Review of antibody Fv substitutions against a Micrococcaceae N-acetyltransferase

The target was an N-acetyltransferase from Micrococcaceae, possibly a single domain of the full protein. The site centred on a glycine-rich loop and the helix that follows it, with neighbouring strands alongside. All structures and binding effects described here were computed, and none was measured in an experiment.

Target sequence: MSEDASTNVSMARRDDRKHYEGLVGVEPAVTITYLERPESVDFLHTETVEKFQGQGLATKLALFALADAVNRGKRIIPHCAFVADIVSSREEYEGKVDWPGTGA

Starting Fv: VH: EVQLLESGGGLVQPGGSLRLSCAASGFTFSGHDLSWVRQAPGKGLELVSDIWKFGDIDATYYSDSVKDRFTISRDDSKNTLYLQMNSLRAEDTAVYYCTVNNVGSPEYWGQGTLVTVSS VL: DIQLTQSPSSLSASVGDRVTITCRASQSYPNDGDIVVHWYQQKPGKAPKLLIYRTTDLQSGVPSRFSGSGSGTDFTLTISSLQPEDFATYYCQHNGDLPATFGGGTKVEIK

The predicted pose of the binder on its target:
């Protein structure tokens, strides 16, 4: 932990793969799959690689992805339970979320 | 050797402001989550705020007790973390620690800087 | 929020004793696997020091008498043979969901 840069975390949106991703060093660790629409982003699925689970990476990637979508002027459609839980618990997303099955 | 040094603590009246700084040497903040953790006298540890920066986007978290009063920021080119503390209250009295987090945990801690809020 | 409950809150023990400290999480993570906890030692007037990360992994430079175990929501820190320098307060911590939280601490006093 204390000795190398391979423990750095990087996060990015990959438009070519329709997901946000987090890497630990060079290793893929977490993804959030999305569908881009003119006025919204559908967040479809969150997955953390087993060895990287339980270390807050999915939460941090979700917050990164939500900030990116909001900064791009998009409404948020949270299909996956993980993203849904995060947006429902945070006031800054009130009024920016369209819940699946209520008006989609 | 990784070293973190907090500064900017002191005595302040309720309603006042302070800005804390944390300077790092021996490694680069870029690519790491950073936090402020505080400890009131005789009490346990409490997360104050987290900041992580990926690409051009900052993401932050604030505990409910400091939300809207404190602002975390970082300047990776200066290897420095900041905490702007406004509208200070007596319950904000604590030692404030800067932490550098590796995946999953605060790995490096500064020595702390004392903030005392008293009339 | 996930709360961590440590027990006991304090204990007194003799040099050479086996000491066990527990940390219980209020719930598991819904979508990010099992809880992992990290353990810290704090001596008076000093910053906390990481001992154990990811429940079981010993931090570099930490004596092998320290060990961590647990799964689900129940975790333990064990000191196999207490030494005079182990007189400190111990905290567990999780950061797999926001907010990251710490246990209330366990103060270990040498008789």

Numbering runs sequentially along each chain and follows no antibody scheme. Binder residues carry VH or VL, and residues without a prefix belong to the target.

In the starting model, the heavy chain addressed the helix and strands. VH D33 formed a salt bridge with K60, VH W52 packed against K60 and L63, and VH F54 lay on M11 and F64. VH V103 sat among V24, Q55 and L57, while VH H32 hydrogen-bonded to N8. The light chain covered the loop from Q53 to G56 and reached T48, T59 and F82. This design served as the current lead at the outset.

The first variant combined VL V36->S in CDR-L1 with VL N95->Y in CDR-L3, and predicted affinity decreased. VL V36 had grazed G54 and Q55, and VL N95 had shared a backbone hydrogen bond with G56. The variant could not be placed on the target with confidence. A bulky tyrosine may have crowded this close backbone approach, or serine may have given the loop too little support, but the two effects could not be separated.

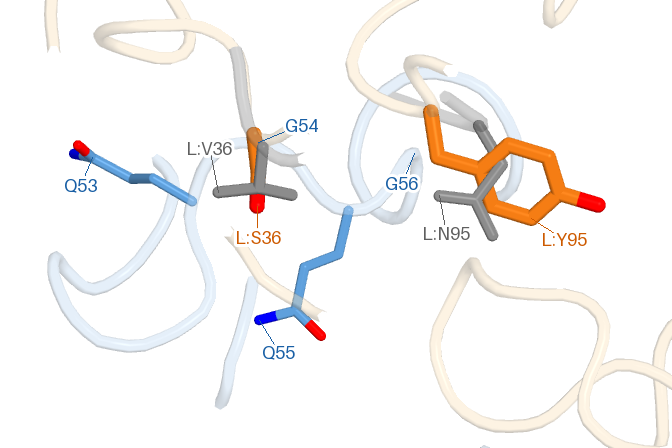
VL N95->Y and VL V36->S are shown near target Q53, G54, Q55 and G56, with old side chains gray, new ones orange and target residues blue. In every panel, a dashed line is a polar contact in that particular model; some don't hold up in repeat predictions, and the text doesn't count them.

With VL Y29->F alone, predicted affinity decreased sharply. The CDR-L1 tyrosine had packed against G54, and the phenylalanine variant had no reliable pose. Since phenylalanine keeps the ring, the hydroxyl appeared to matter, perhaps in holding the shape of CDR-L1. The packing contact alone did not explain so large a loss.

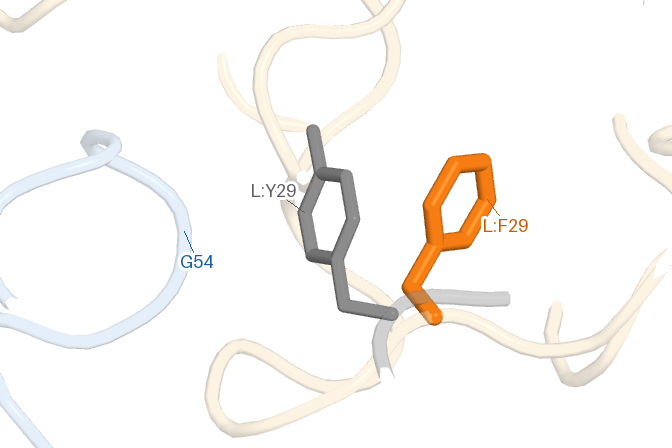
VL Y29->F is shown beside target G54.

Pairing VH N102->T with VH G104->L in CDR-H3 left predicted affinity about the same. Threonine only brushed T7, as asparagine had, and leucine was as marginal against Q55 as glycine. Between them, VH V103 lost its packing on Q55. The added hydrophobic bulk apparently found no pocket to fill.

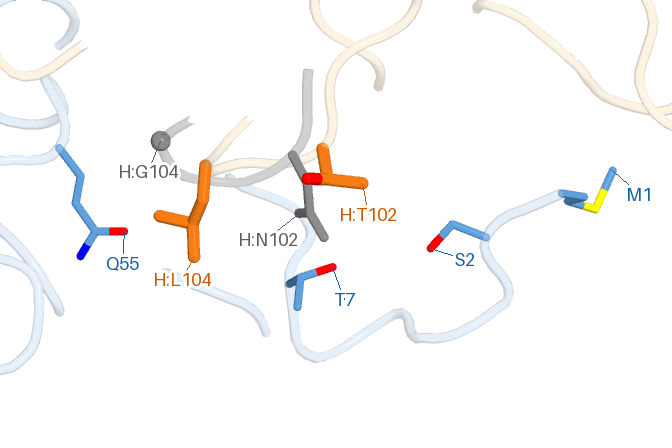
VH N102->T and VH G104->L are shown with target M1, S2, T7 and Q55.

VL T56->S in CDR-L2 made no appreciable difference to predicted affinity. Neither residue held a steady contact with the target, so removing a methyl group here probably mattered little. Elsewhere, VH H32 stopped packing on N8 without an evident penalty.

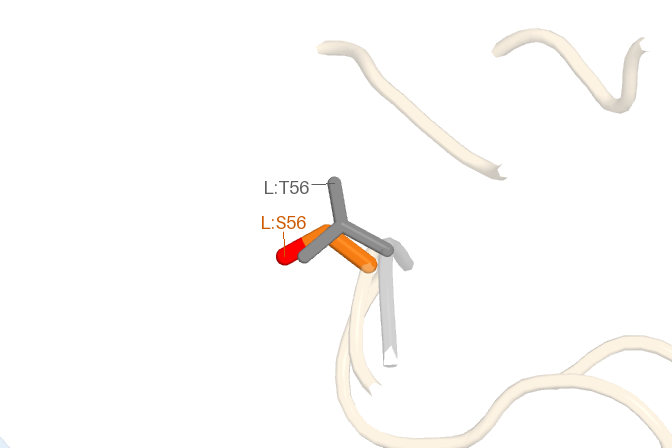
VL T56->S is shown with no target residue near enough to draw.

The next variant carried VH G31->Y and VL D97->N, and predicted affinity decreased by a wide margin. VH G31 in CDR-H1 had lightly touched N8 and V9, and VL D97 in CDR-L3 had lightly touched T59. No dependable pose emerged afterward. A large ring in place of glycine could have obstructed the approach to the V9 strand, although the lost charge at VL 97 could also have been responsible.

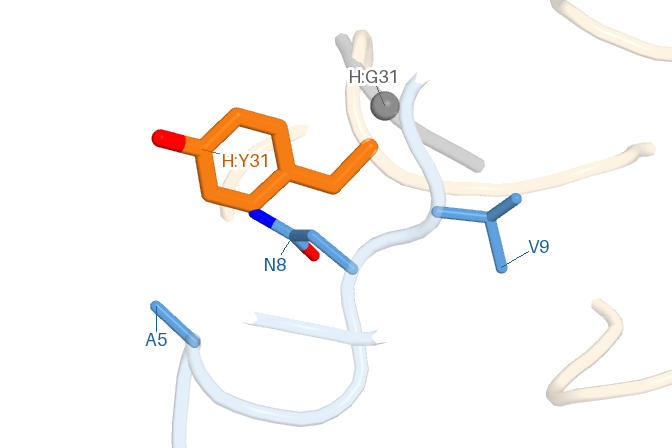
VH G31->Y is shown near target A5, N8 and V9, with the variant laid onto the earlier design's pose.

For the adjacent CDR-L1 substitutions VL G33->D and VL D34->K, predicted affinity increased. The original residues had only skimmed Q53 and G54. In a shifted pose, VL D33 hydrogen-bonded to T48 and the G54 backbone and packed against T48 and Q53. VL K34 formed a salt bridge with E50, packed on Q53 and hydrogen-bonded to it through its own backbone. VH F54 gained L63, while VH H32 released N8 and VL D32 gave up its bond to T48.

The pair seemed to suit this polar edge of the site, offering a hydrogen-bond acceptor to T48 and replacing a negative charge near E50 with a positive one. This variant could not apportion the credit. Both substitutions were carried forward in the current lead.

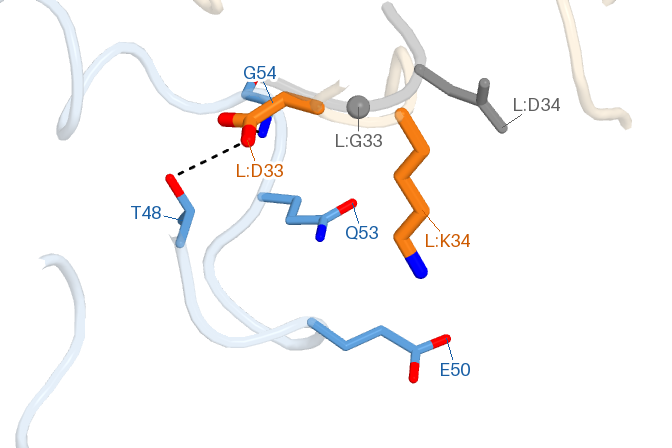
VL G33->D and VL D34->K are shown with target T48, E50, Q53 and G54.

Predicted affinity decreased when VL N31->L was introduced. Asparagine had packed on F82, and leucine reached both F82 and A81, with VH H32 also regaining its bond to N8. However, VL D33 lost its hydrogen bond to T48, and VL K34 lost its backbone bond to Q53. The larger nonpolar side chain may have gained packing at the cost of disturbing its CDR-L1 neighbours.

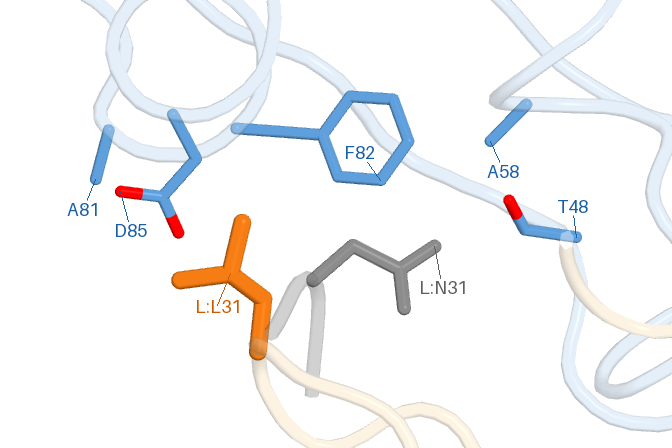
VL N31->L is shown among target T48, A58, A81, F82 and D85.

Combining VH G104->N with VL N31->G produced a large decrease in predicted affinity. VH G104 had held no steady contact in the current lead, whereas asparagine hydrogen-bonded to Q55 through both backbone and side chain. Glycine at VL 31 gave up F82. New bonds joined VL K34 to the G54 backbone and VL R54 to the K51 backbone, but the bonds from VL D33 to T48 and VL K34 to Q53 disappeared. The fresh hydrogen bonds apparently did not compensate for a rearranged CDR-L1, though neither substitution could be blamed alone.

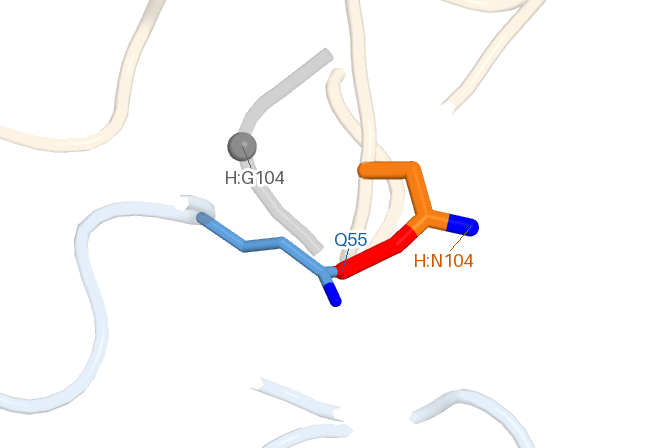
VH G104->N is shown beside target Q55, with the old binder laid onto the new pose.

When VL N31->G was paired with VL G96->V, predicted affinity decreased. Glycine again left F82. VL G96 in CDR-L3 had been loosely adjacent to G54, Q55, G56 and T59, and valine packed on G54 and made a backbone hydrogen bond to T59. VL Y29 moved off G54 to pack on F82 and bond with T59, while the backbone bond to Q53 passed from VL K34 to VL D32. Valine may have displaced the tyrosine, or the more flexible CDR-L1 may have settled differently.

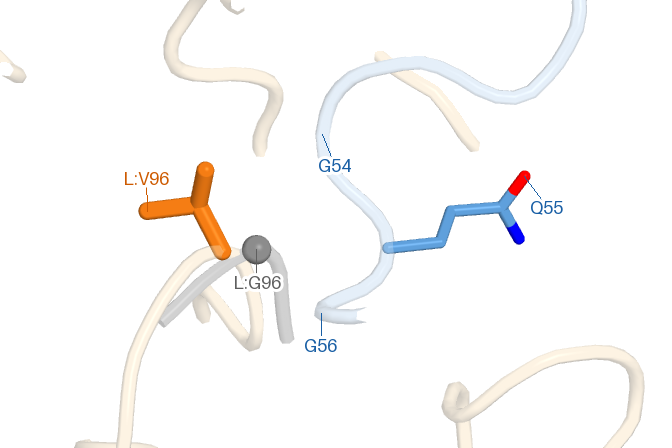
VL G96->V is shown against target G54, Q55 and G56.

VL Y29->F was then tested in the current lead, and predicted affinity decreased steeply. Tyrosine had still packed on G54, and phenylalanine again yielded no trustworthy pose. The new contacts of VL D33 and VL K34 evidently did not make the hydroxyl dispensable.

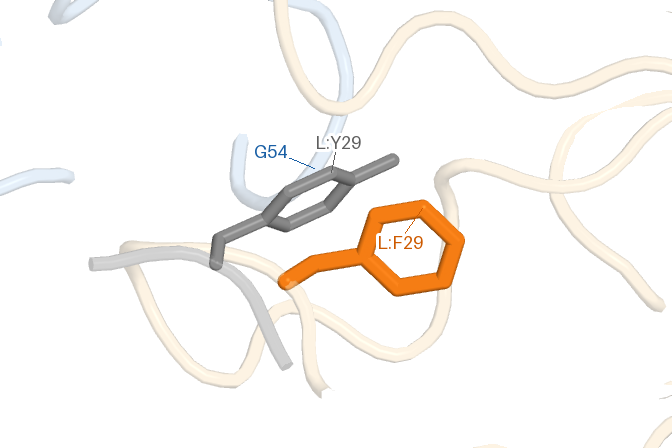
VL Y29->F is shown near target G54, with the variant laid onto the earlier design's pose.

After VH G55->P in CDR-H2, predicted affinity was essentially unchanged. Both residues only grazed F64. VH D33 gained packing on K60, VH I57 gained A67 and the VH T60 backbone bonded to R90, while VL D97 lost a hydrogen bond to T59. The loop seemed to tolerate a rigid residue without profiting from it, and proline was not retained.

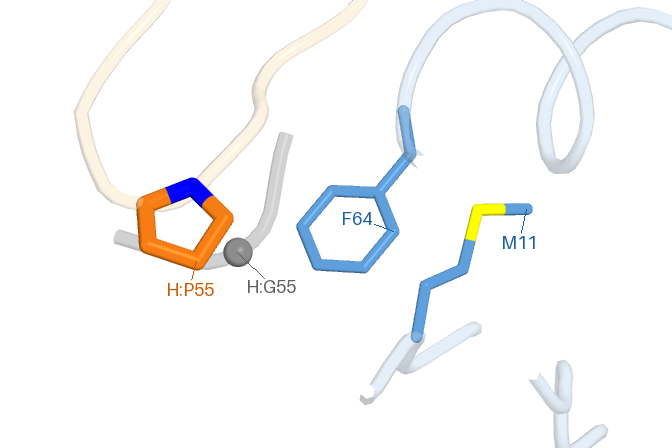
VH G55->P is shown near target M11 and F64.

Together, VL Y29->F and VL N31->G decreased predicted affinity greatly. The original residues had packed on G54 and F82, respectively, and the variant's position on the target was uncertain. Phenylalanine alone had already behaved this way, so the result said little about glycine except that it offered no rescue.

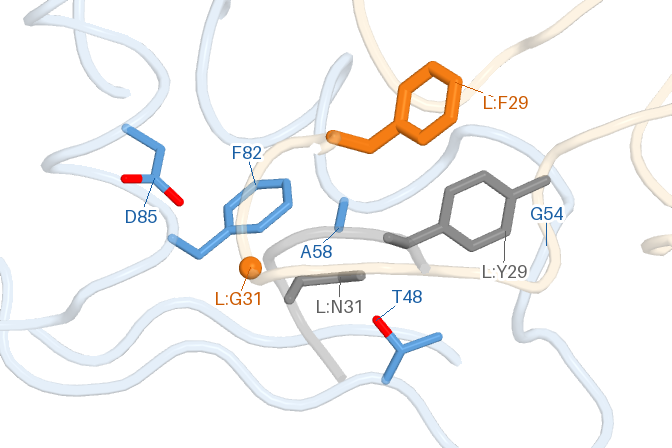
VL N31->G and VL Y29->F are shown with target T48, G54, A58, F82 and D85.

VH T28->R in CDR-H1 left predicted affinity roughly level. Threonine had been at the fringe of D4, and arginine made no steady contact at all. An acidic residue nearby was not enough to produce a salt bridge, possibly because both side chains remained exposed and mobile.

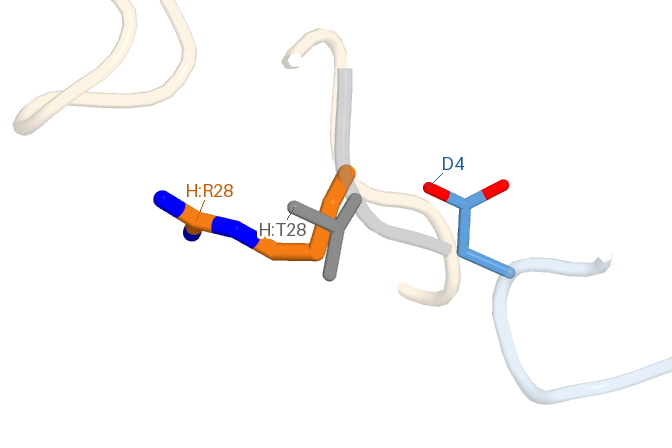
VH T28->R is shown near target D4.

With VH S105->I in CDR-H3, predicted affinity increased. Serine had made no steady contact, and isoleucine only brushed Q55. The clearer changes were nearby: VH V103 added packing on V9 and a backbone hydrogen bond to Q55, and VL R54 bonded to the K51 backbone. The branched side chain may have steadied CDR-H3 and seated VH V103 better. The substitution joined the current lead.

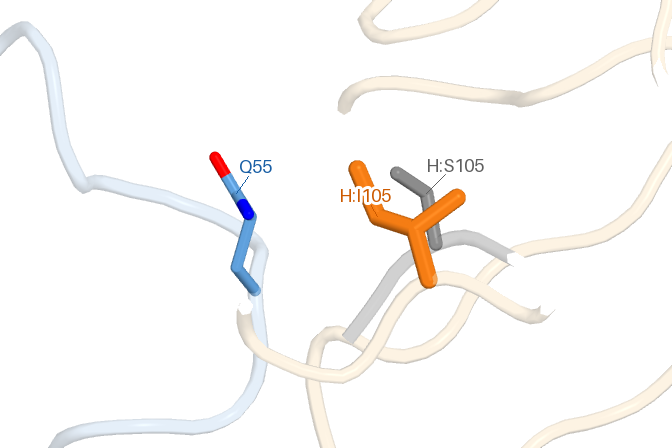
VH S105->I is shown beside target Q55.

Predicted affinity increased with VH K53->N in CDR-H2. Neither lysine nor asparagine contacted the target steadily, so the effect was probably indirect. VH F54 exchanged F64 for V9, VH I57 packed on A67, and VH H32 hydrogen-bonded to N8. A shorter, neutral residue may have let the loop settle more favorably across the strand and helix. This variant became the current lead.

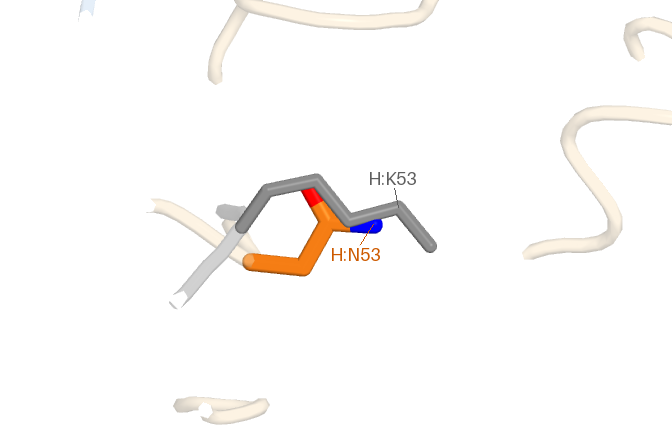
VH K53->N is shown with no target residue within drawing range.

The CDR-H2 pair VH F54->H and VH G55->D brought a marked decrease in predicted affinity. Phenylalanine had packed on V9 and M11, with glycine skimming M11 and F64, and neither replacement kept a steady contact. VH H32 also lost its bond to N8, and VH N102 and VH I105 lost packing they had by then acquired on M1. A polar ring and a carboxylate were probably poor partners for this hydrophobic patch, although their separate costs were unknown.

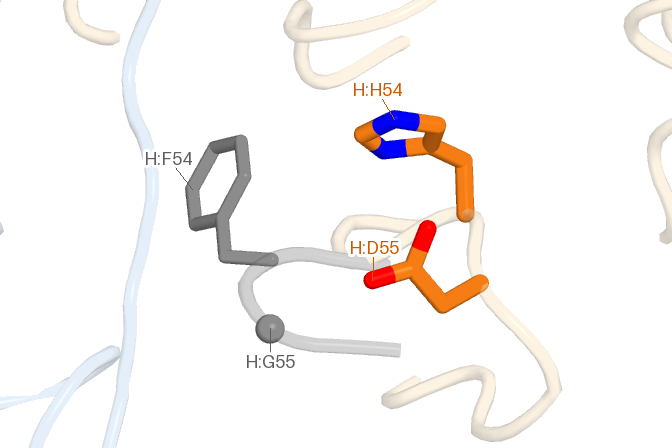
VH F54->H and VH G55->D are shown with the old binder laid onto the new pose and no target residue close enough to draw.

On the reversion VL D33->G, predicted affinity decreased strongly. Glycine kept none of the aspartate's contacts with T48, Q53 and G54. VH V103 lost its packing on Q55, and VL R54 lost its bonds to Q55 and the K51 backbone. New contacts from VH F54 to S10 and VL D32 to the G54 backbone did not make up the difference. Because VL K34 remained, this variant isolated the importance of the aspartate, which appeared to anchor the light chain on the target loop.

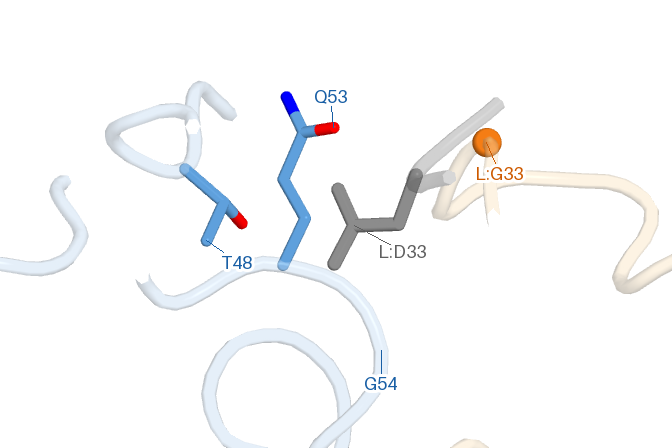
VL D33->G is shown with target T48, Q53 and G54.

VL N31->S held predicted affinity about steady. Serine packed on F82 as asparagine had, and VH H32 switched its hydrogen bond from N8 to T7. Set beside the leucine and glycine variants, this suggested that a small polar side chain could keep the F82 contact without upsetting CDR-L1. The current lead kept asparagine.

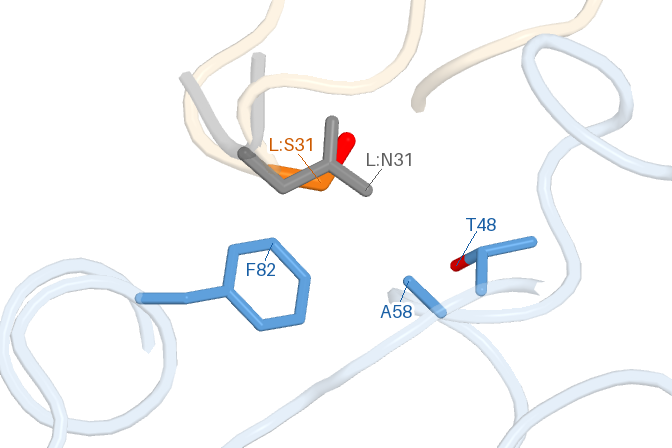
VL N31->S is shown near target T48, A58 and F82.

The best design overall carried VL G33->D, VL D34->K, VH S105->I and VH K53->N. Its predicted affinity showed a large increase over the start, and its interface was modelled with confidence.

Final Fv: VH: EVQLLESGGGLVQPGGSLRLSCAASGFTFSGHDLSWVRQAPGKGLELVSDIWNFGDIDATYYSDSVKDRFTISRDDSKNTLYLQMNSLRAEDTAVYYCTVNNVGIPEYWGQGTLVTVSS VL: DIQLTQSPSSLSASVGDRVTITCRASQSYPNDDKIVVHWYQQKPGKAPKLLIYRTTDLQSGVPSRFSGSGSGTDFTLTISSLQPEDFATYYCQHNGDLPATFGGGTKVEIK

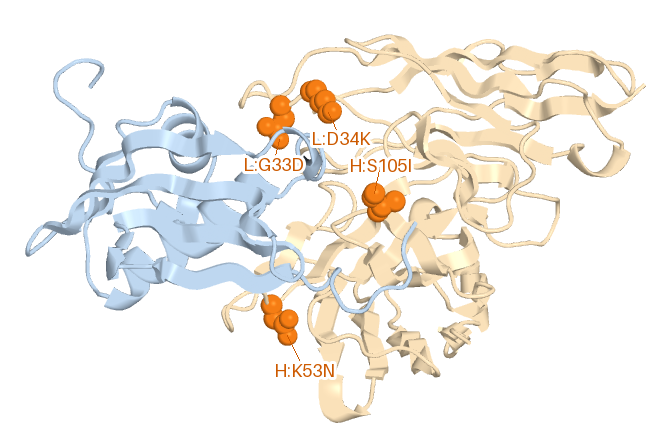
The whole final complex is shown with the target pale blue, the binder pale orange and the side chains that differ from the start as orange spheres.

The predictions favored a binder that gripped the Q53 to G56 loop with polar contacts. The best-supported choices were aspartate at VL 33, bonding to T48 and G54, and tyrosine at VL 29. A small polar residue, asparagine or serine, suited VL 31 against F82. VL K34 engaged Q53, but its own contribution was never isolated, and its E50 salt bridge was absent from the final model. VL R54 bonded to K51 and Q55, while VL N95 and VL G96 paired with the loop's backbone.

On the heavy-chain side, the predictions favored hydrophobic cover, with VH F54 on V9 and M11, VH V103 among V9, V24 and L57, and VH I57 along F64 and A67. VH W52 and the VH D33 salt bridge held K60, though neither was varied. Asparagine at VH 53 and isoleucine at VH 105 seemed to help largely through their neighbours, with the isoleucine also reaching M1.

The predictions disfavored removing the VL Y29 hydroxyl or the VL D33 side chain, and placing leucine at VL 31. With less certainty, since these came in pairs, they also disfavored glycine at VL 31, polar replacements at VH 54 and VH 55, and bulky residues at the close backbone approaches of VH 31, VL 95 and VL 96. New contacts that came at the expense of the CDR-L1 hold on T48 and Q53 did not increase predicted affinity.